Engineer: A phenylalanine sits among the strands of this site, near the target's hydrophobic C-terminal tail. The target is a SiaC family regulatory phosphoprotein domain-containing protein from Bacteroidota: MSIEIIQPGSNNIPRITYDQDEDVLSITGRSIAERPEIIYAPLEEWIRAHLNRFTALRLVIFLEYINSGSSKALRDVLRMISGYRAPRYRIRITWLYEEDDEAMHELGEHYRDAAGVNMDVQMVL

The starting binder is a nanobody: QLQLVESGGGLVQAGGSMRLSCAASRNINKFYVGWHRQAPGKQRELVAKIVTDRLKEADSVKGRFTISRDNTKNTVYLQMNSLKVEDTAVYYCAAFSLKVLEAYWGQGTQVTVSS

The two are predicted to dock like this:
Amino acid sequence: MSIEIIQPGSNNIPRITYDQDEDVLSITGRSIAERPEIIYAPLEEWIRAHLNRFTALRLVIFLEYINSGSSKALRDVLRMISGYRAPRYRIRITWLYEEDDEAMHELGEHYRDAAGVNMDVQMVL
Amino acid sequence: QLQLVESGGGLVQAGGSMRLSCAASRNINKFYVGWHRQAPGKQRELVAKIVTDRLKEADSVKGRFTISRDNTKNTVYLQMNSLKVEDTAVYYCAAFSLKVLEAYWGQGTQVTVSS
Repeated sequence: MSIEIIQPGSNNIPRITYDQDEDVLSITGRSIAERPEIIYAPLEEWIRAHLNRFTALRLVIFLEYINSGSSKALRDVLRMISGYRAPRYRIRITWLYEEDDEAMHELGEHYRDAAGVNMDVQMVL
Repeated sequence: QLQLVESGGGLVQAGGSMRLSCAASRNINKFYVGWHRQAPGKQRELVAKIVTDRLKEADSVKGRFTISRDNTKNTVYLQMNSLKVEDTAVYYCAAFSLKVLEAYWGQGTQVTVSS
């Protein structure tokens, strides 16, 4: 069993991990950094490399908070993923939100509509 | 595929304590886990959960209830202290799989708090 830590996370920086056993890339926590490109540019590079090598991606996004700069950066990552349209790519993106988090629920719905990716928006417990 | 069985419920006096257990039929160490409850005539509500290694408690039980887990026993616990009559409900264990993105629920266990 192995977990690759791409971003360890902090109070303002999301945790980004890849679980090789479950084949899941996860973005969790709080994304409110002043300079979100420090977080999301390396993530974008990681995703490109992963898709070039494996042609498959399972991405789970479960955020408590996100500021406007990070929201735009994340949207750009999702748009980049949507460019992988060839049939060999098997991409599953899931946006998780908690029952009482209307803001995250609505943001997930917005990304799905605006980014044009096949993304599920799903409540957690 | 996954079965959850709650135990430890029953009758308890107000001010008392009780621990609920939830036994899983297989390893759930990578699952998000939680406890919900449903009082008579009310909707099911969150009590406490462990998601992304963060513990969250509903405001109504904050400081009184503690969720924990023992991954070696595939068991989730709810320690309930300073119980109130308002805590009377059926308590449900829940687990959420990141692999299949599905929730699993137990059958529930009754907790009755008498004054």

Analyst: Every structure and outcome here is a prediction, with no experiment behind it. Numbering runs sequentially along each chain and follows no antibody scheme. Each step is compared with the baseline, the best design so far.

Engineer: What does Y32A+R54T+F96Y+L98Y do?

Analyst: The modelled interface deteriorates sharply. In the baseline, binder Tyr32 rests against target Phe62 and Val124, while Phe96 in CDR3 meets target Leu96, Gln122, Val124 and Leu125. The variant has no reliable placement, and no single mutation can be blamed.

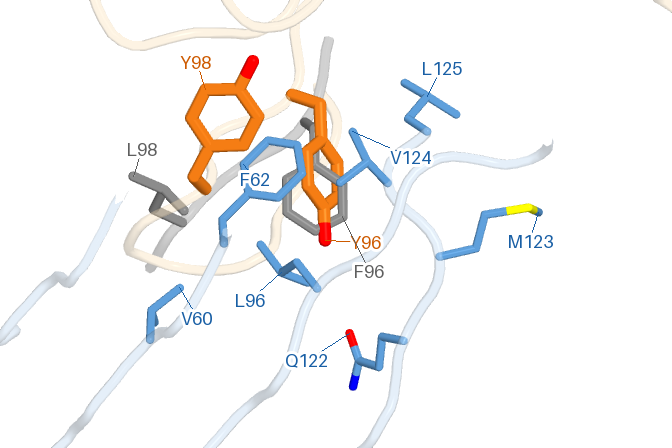
F96Y+L98Y near target Phe62, Leu96 and Val124, with old side chains gray, new ones orange and target residues blue. These views use one predicted model apiece and draw its polar contacts as dashes; the discussion ignores those that don't recur across predictions.

Engineer: And F96V alone?

Analyst: It is far less likely to bind, by the model, and finds no dependable pose. Valine is hydrophobic too, but probably too short to span target Leu96 and the tail as the ring does.

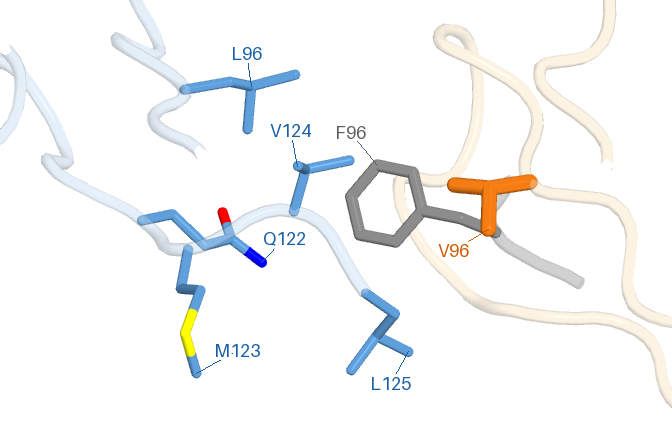
F96V beside target Leu96, Val124 and Leu125.

Engineer: How about Y32V+F96W?

Analyst: That comes out behind in the prediction. Binder Val32 keeps target Val124 but loses Phe62, and Trp96 keeps its hydrophobic partners but loses target Gln122. The backbone hydrogen bond from binder Leu101 to Gln122 also goes, and new contacts elsewhere apparently don't compensate.

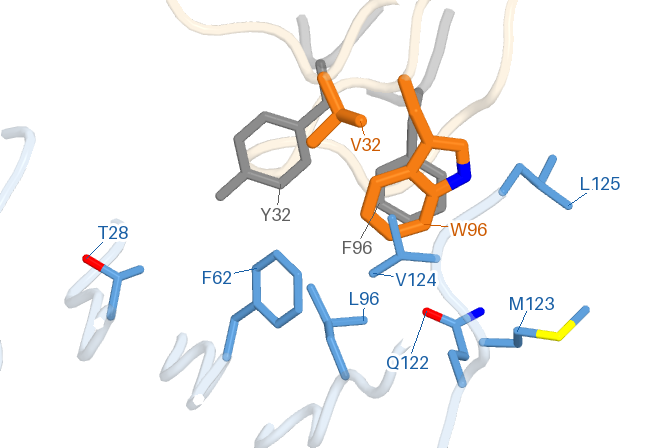
Y32V+F96W with target Phe62, Gln122 and Val124.

Engineer: What happens with G34L+K49R+A94Y+F96W?

Analyst: The predicted effect is strongly negative, with no trustworthy pose. In the baseline, binder Lys49 pairs with target Glu98, and the small Gly34 and Ala94 graze target Leu125. The added bulk may crowd the tail.

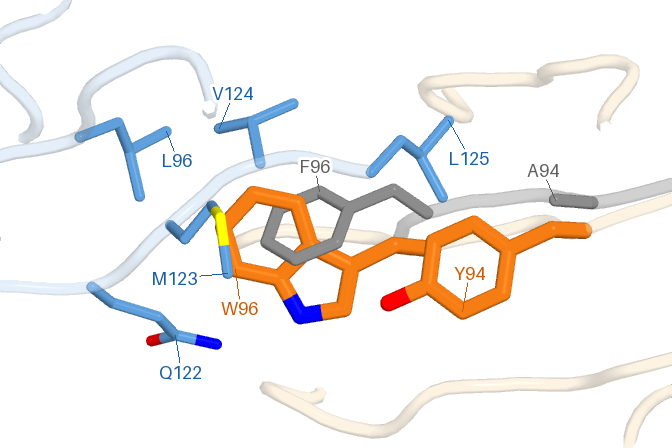
A94Y+F96W laid onto the earlier design's pose, near target Val124 and Leu125.

Engineer: And F96N?

Analyst: It is predicted to impair binding severely, leaving the placement uncertain. A small polar amide presumably cannot replace a ring lying against the target's leucines and valine.

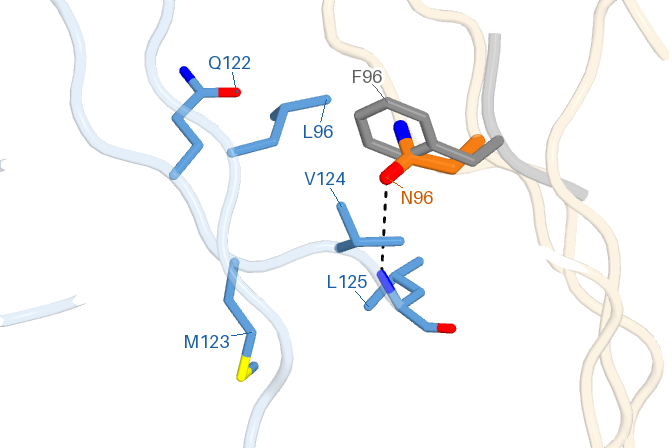
F96N beside target Leu96, Gln122 and Val124.

Engineer: What about F96Y+L101H?

Analyst: This falls far behind in the prediction, without a credible pose. Binder Leu101 lies on target Thr94 in the baseline. Both mutations put polar groups on nonpolar CDR3 side chains, but their effects can't be separated.

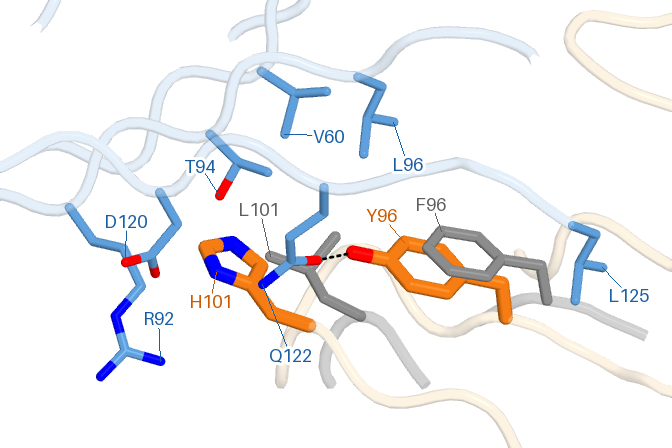
F96Y+L101H with target Thr94, Leu96 and Gln122.

Engineer: And K56Q+F96V?

Analyst: The modelled interface deteriorates badly, and no pose is convincing. Binder Lys56 only brushes target Glu98 in the baseline. F96V does such damage alone, so this says little about K56Q.

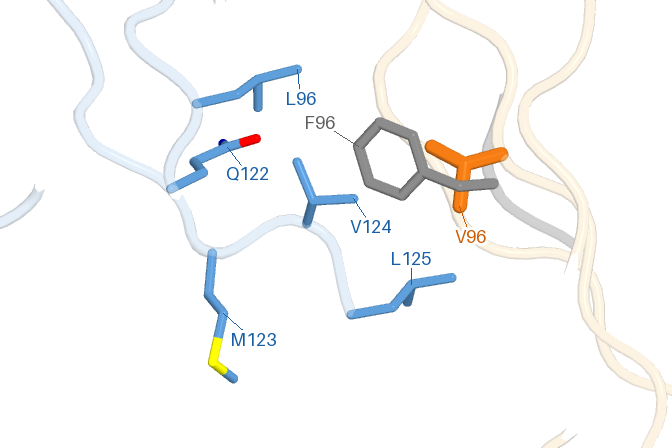
F96V near target Leu96, Gln122 and Leu125.

Engineer: What does L101S do?

Analyst: It is predicted to improve binding and becomes the baseline. Binder Ser101 keeps the contact with target Thr94 and the backbone bond to Gln122, and adds a hydrogen bond to Thr94. Neighbouring Val100 gains a backbone bond to target Arg92. A small hydroxyl side chain seems to suit the threonine opposite.

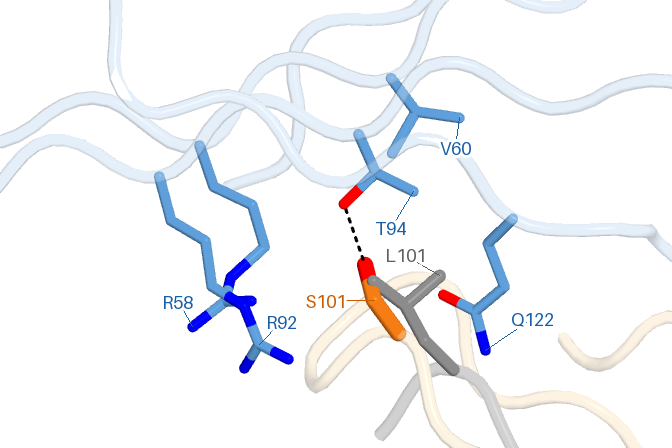
L101S with target Arg92, Thr94 and Gln122.

Engineer: From there, K30F+S101V?

Analyst: The predicted effect is negative. Binder Lys30 in CDR1 has a salt bridge to target Asp19, whereas Phe30 finds no lasting partner. Val101 only skims the strands, without serine's hydrogen bonds, and the backbone bond to target Arg92 disappears.

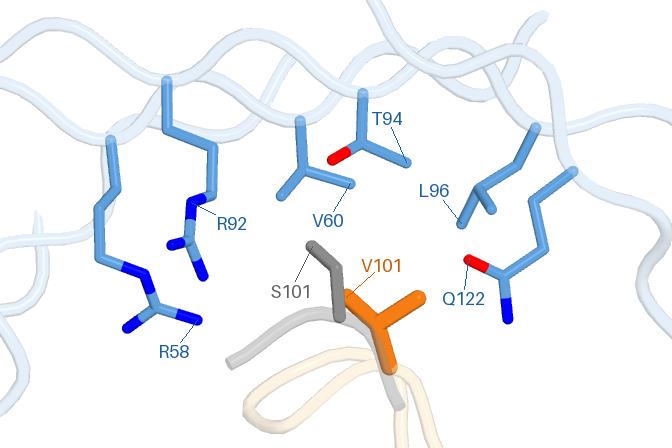
S101V near target Val60, Thr94 and Gln122.

Engineer: And K30Y+R54K+V100T+S101V?

Analyst: By the model, it is much less likely to bind. Binder positions 30 and 54 give up salt bridges to target Asp19 and Glu64. Val101 trades hydrogen bonds for packing against target Val60 and Thr94, and Thr100 bonds through the backbone to target Arg58 instead of Arg92. The lost charge pairs may explain much of this.

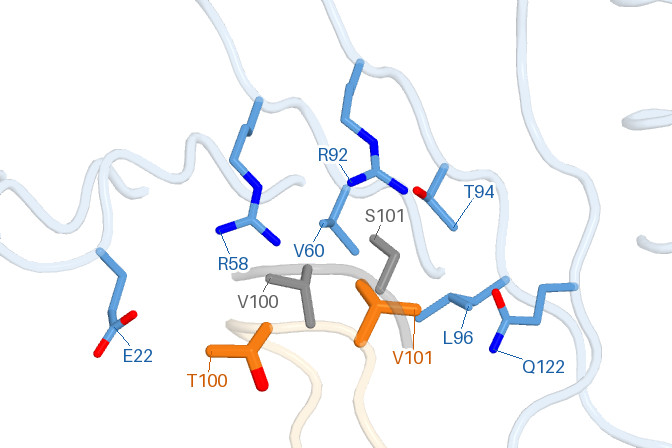
V100T+S101V with target Arg58, Val60 and Thr94.

Engineer: What about N29E+Y32I+T52L+S101V?

Analyst: The modelled interface improves, and all four carry forward. Binder Val101 gives up serine's hydrogen bonds but now nestles against target Val60, Thr94 and Leu96. Ile32 retains target Phe62 and Val124, Leu52 stays on Phe62, and Glu29 has no stable partner. Binder Leu98 also reaches Phe62, while Lys99 takes over the Asp19 salt bridge from Lys30. Better hydrophobic packing is a plausible cause, though no mutation is isolated.

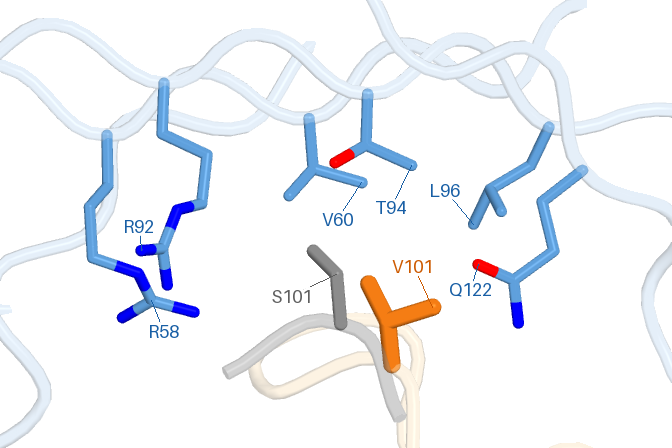
S101V beside target Val60, Thr94 and Leu96.

Engineer: And V51T, in CDR2?

Analyst: It comes out behind in the prediction. Binder Thr51 still touches target Phe62 and adds a hydrogen bond to Glu98, while Val101 loses target Leu96. Burying a hydroxyl beside the ring may cost more than the bond repays.

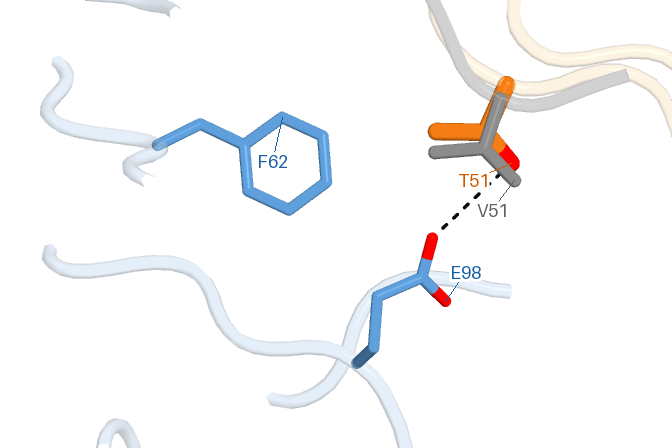
V51T with target Phe62 and Glu98.

Engineer: What does L98G do?

Analyst: The predicted effect is strongly negative. Glycine removes the CDR3 side chain lying on target Phe62. Binder Leu52 also leaves that ring, and Val101 leaves target Leu96, which suggests that Leu98 supports the packing around it.

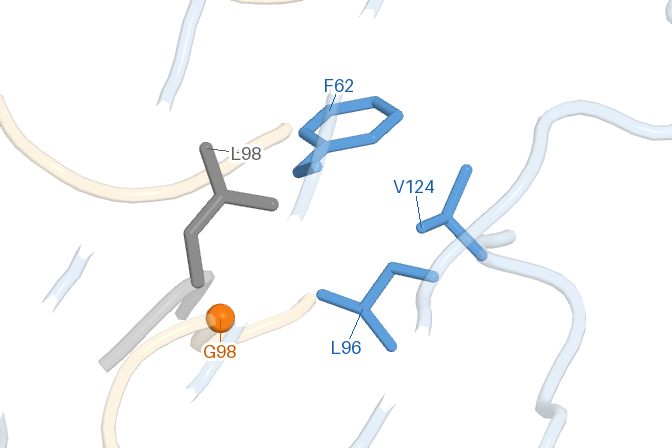
L98G near target Phe62, Leu96 and Val124.

Engineer: How about V51I+L52P+R54K+L98F?

Analyst: The modelled interface deteriorates greatly. Binder Ile51 keeps target Phe62, but Pro52 loses it and Phe98 shifts to target Thr28 and Val60. Binder Arg54 bridges target Glu64 and Glu98, whereas lysine holds only Glu98. Both packing and charge pairing appear to suffer.

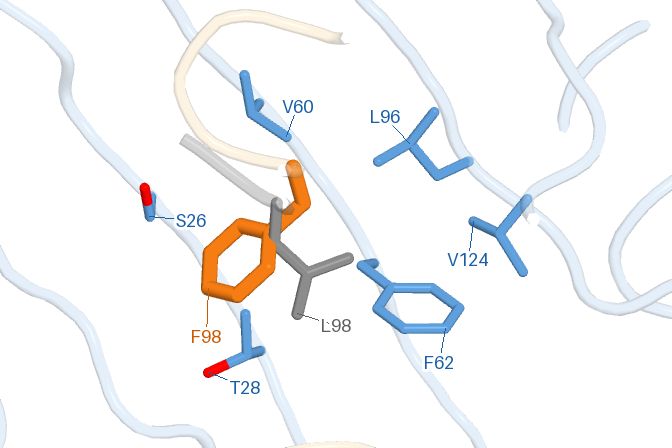
L98F with target Thr28, Val60 and Phe62.

Engineer: And E57Y+A103T?

Analyst: The prediction is essentially unchanged, so the baseline stays. Binder position 57 has no consistent contact either way, and position 103 only grazes target Leu125. Both seem peripheral.

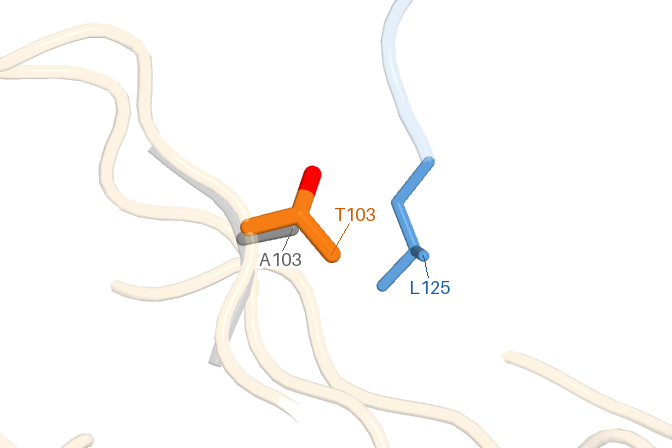
A103T beside target Leu125.

Engineer: What about I32V+L52G?

Analyst: That is predicted to impair binding. Both shortened binder residues lose target Phe62, although Val32 keeps target Val124. They probably lack the reach to cover the ring.

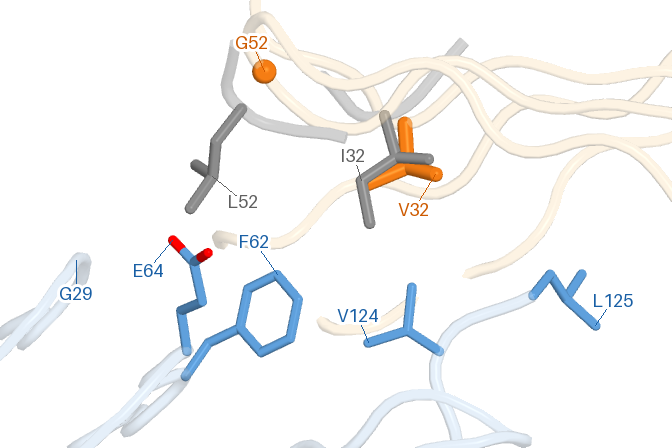
I32V+L52G with target Phe62, Glu64 and Val124.

Engineer: And K30F+V100T?

Analyst: This comes out ahead in the prediction and becomes the baseline. Binder Lys30 by now sits near target Arg15, a like charge, and Phe30 replaces that likely repulsion with packing on the arginine. In the earlier K30F step, the lysine had a salt bridge to lose. Thr100, like valine, hardly meets target Glu22 and Arg58, so K30F is the likelier contributor, though it isn't isolated.

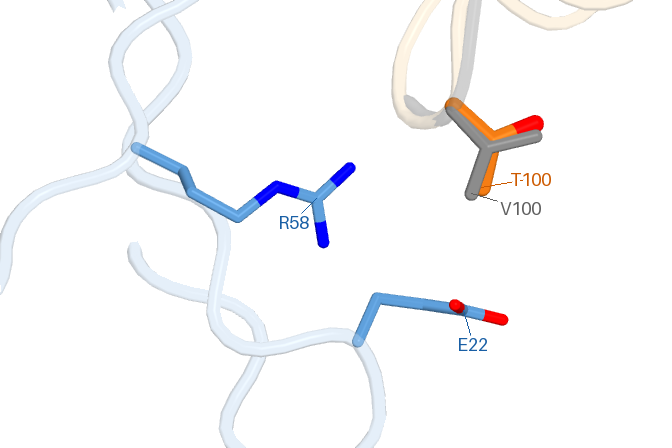
V100T near target Glu22 and Arg58.

Engineer: What happens with E29Q+I32Y+R54H+K56N?

Analyst: It is far less likely to bind, by the model. Binder Glu29 pairs with target Arg15 in the baseline, Arg54 with Glu64 and Glu98, and Lys56 with Glu98 and Asp100. All those salt bridges vanish. Binder Tyr32 adds packing and a hydrogen bond to Glu98, and Lys49 pairs with that glutamate, apparently without making up the loss.

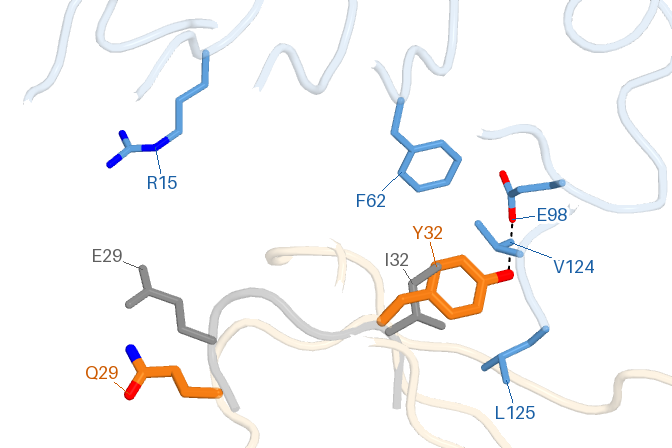
E29Q+I32Y with target Arg15, Phe62 and Glu98.

Engineer: And E29W+F96Y?

Analyst: The predicted effect is negative. Binder Trp29 cannot form the salt bridge to target Arg15, and Phe30 loses that arginine too. Tyr96 gains a hydrogen bond to target Gln122 but leaves Leu96. Either mutation could be responsible.

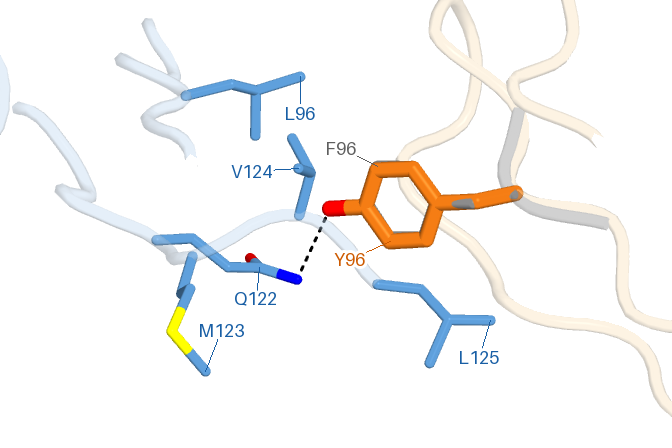
F96Y beside target Leu96, Gln122 and Val124.

Engineer: Which design is best overall?

Analyst: The one carrying N29E+K30F+Y32I+T52L+V100T+L101V, which has a confidently modelled interface and is far ahead of the start in the prediction: QLQLVESGGGLVQAGGSMRLSCAASRNIEFFIVGWHRQAPGKQRELVAKIVLDRLKEADSVKGRFTISRDNTKNTVYLQMNSLKVEDTAVYYCAAFSLKTVEAYWGQGTQVTVSS

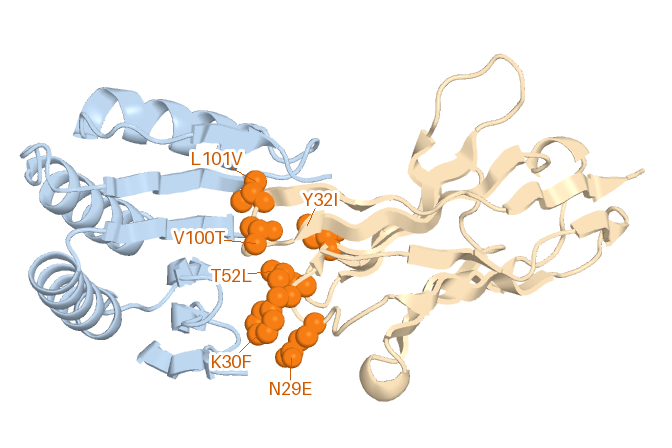
The final complex, with the target pale blue, the binder pale orange and side chains that differ from the start as orange spheres.

Engineer: So what does this target want from a binder?

Analyst: The predictions favor a hydrophobic centre. Binder Phe96 lies against target Leu96, Val124 and Leu125, and every variant replacing it falls behind. Aliphatic side chains at binder positions 32, 51, 52 and 98 surround target Phe62. Binder position 101 can use serine to hydrogen-bond with target Thr94, or valine for packing when the accompanying mutations suit it.

Around that centre, they favor complementary partners: binder Arg54 and Lys56 for target Glu64, Glu98 and Asp100, binder Lys99 for target Asp19, and binder Glu29 and Phe30 for target Arg15. They argue against shortening the side chains around Phe62, removing paired charges, or making the centre more polar for the sake of one hydrogen bond.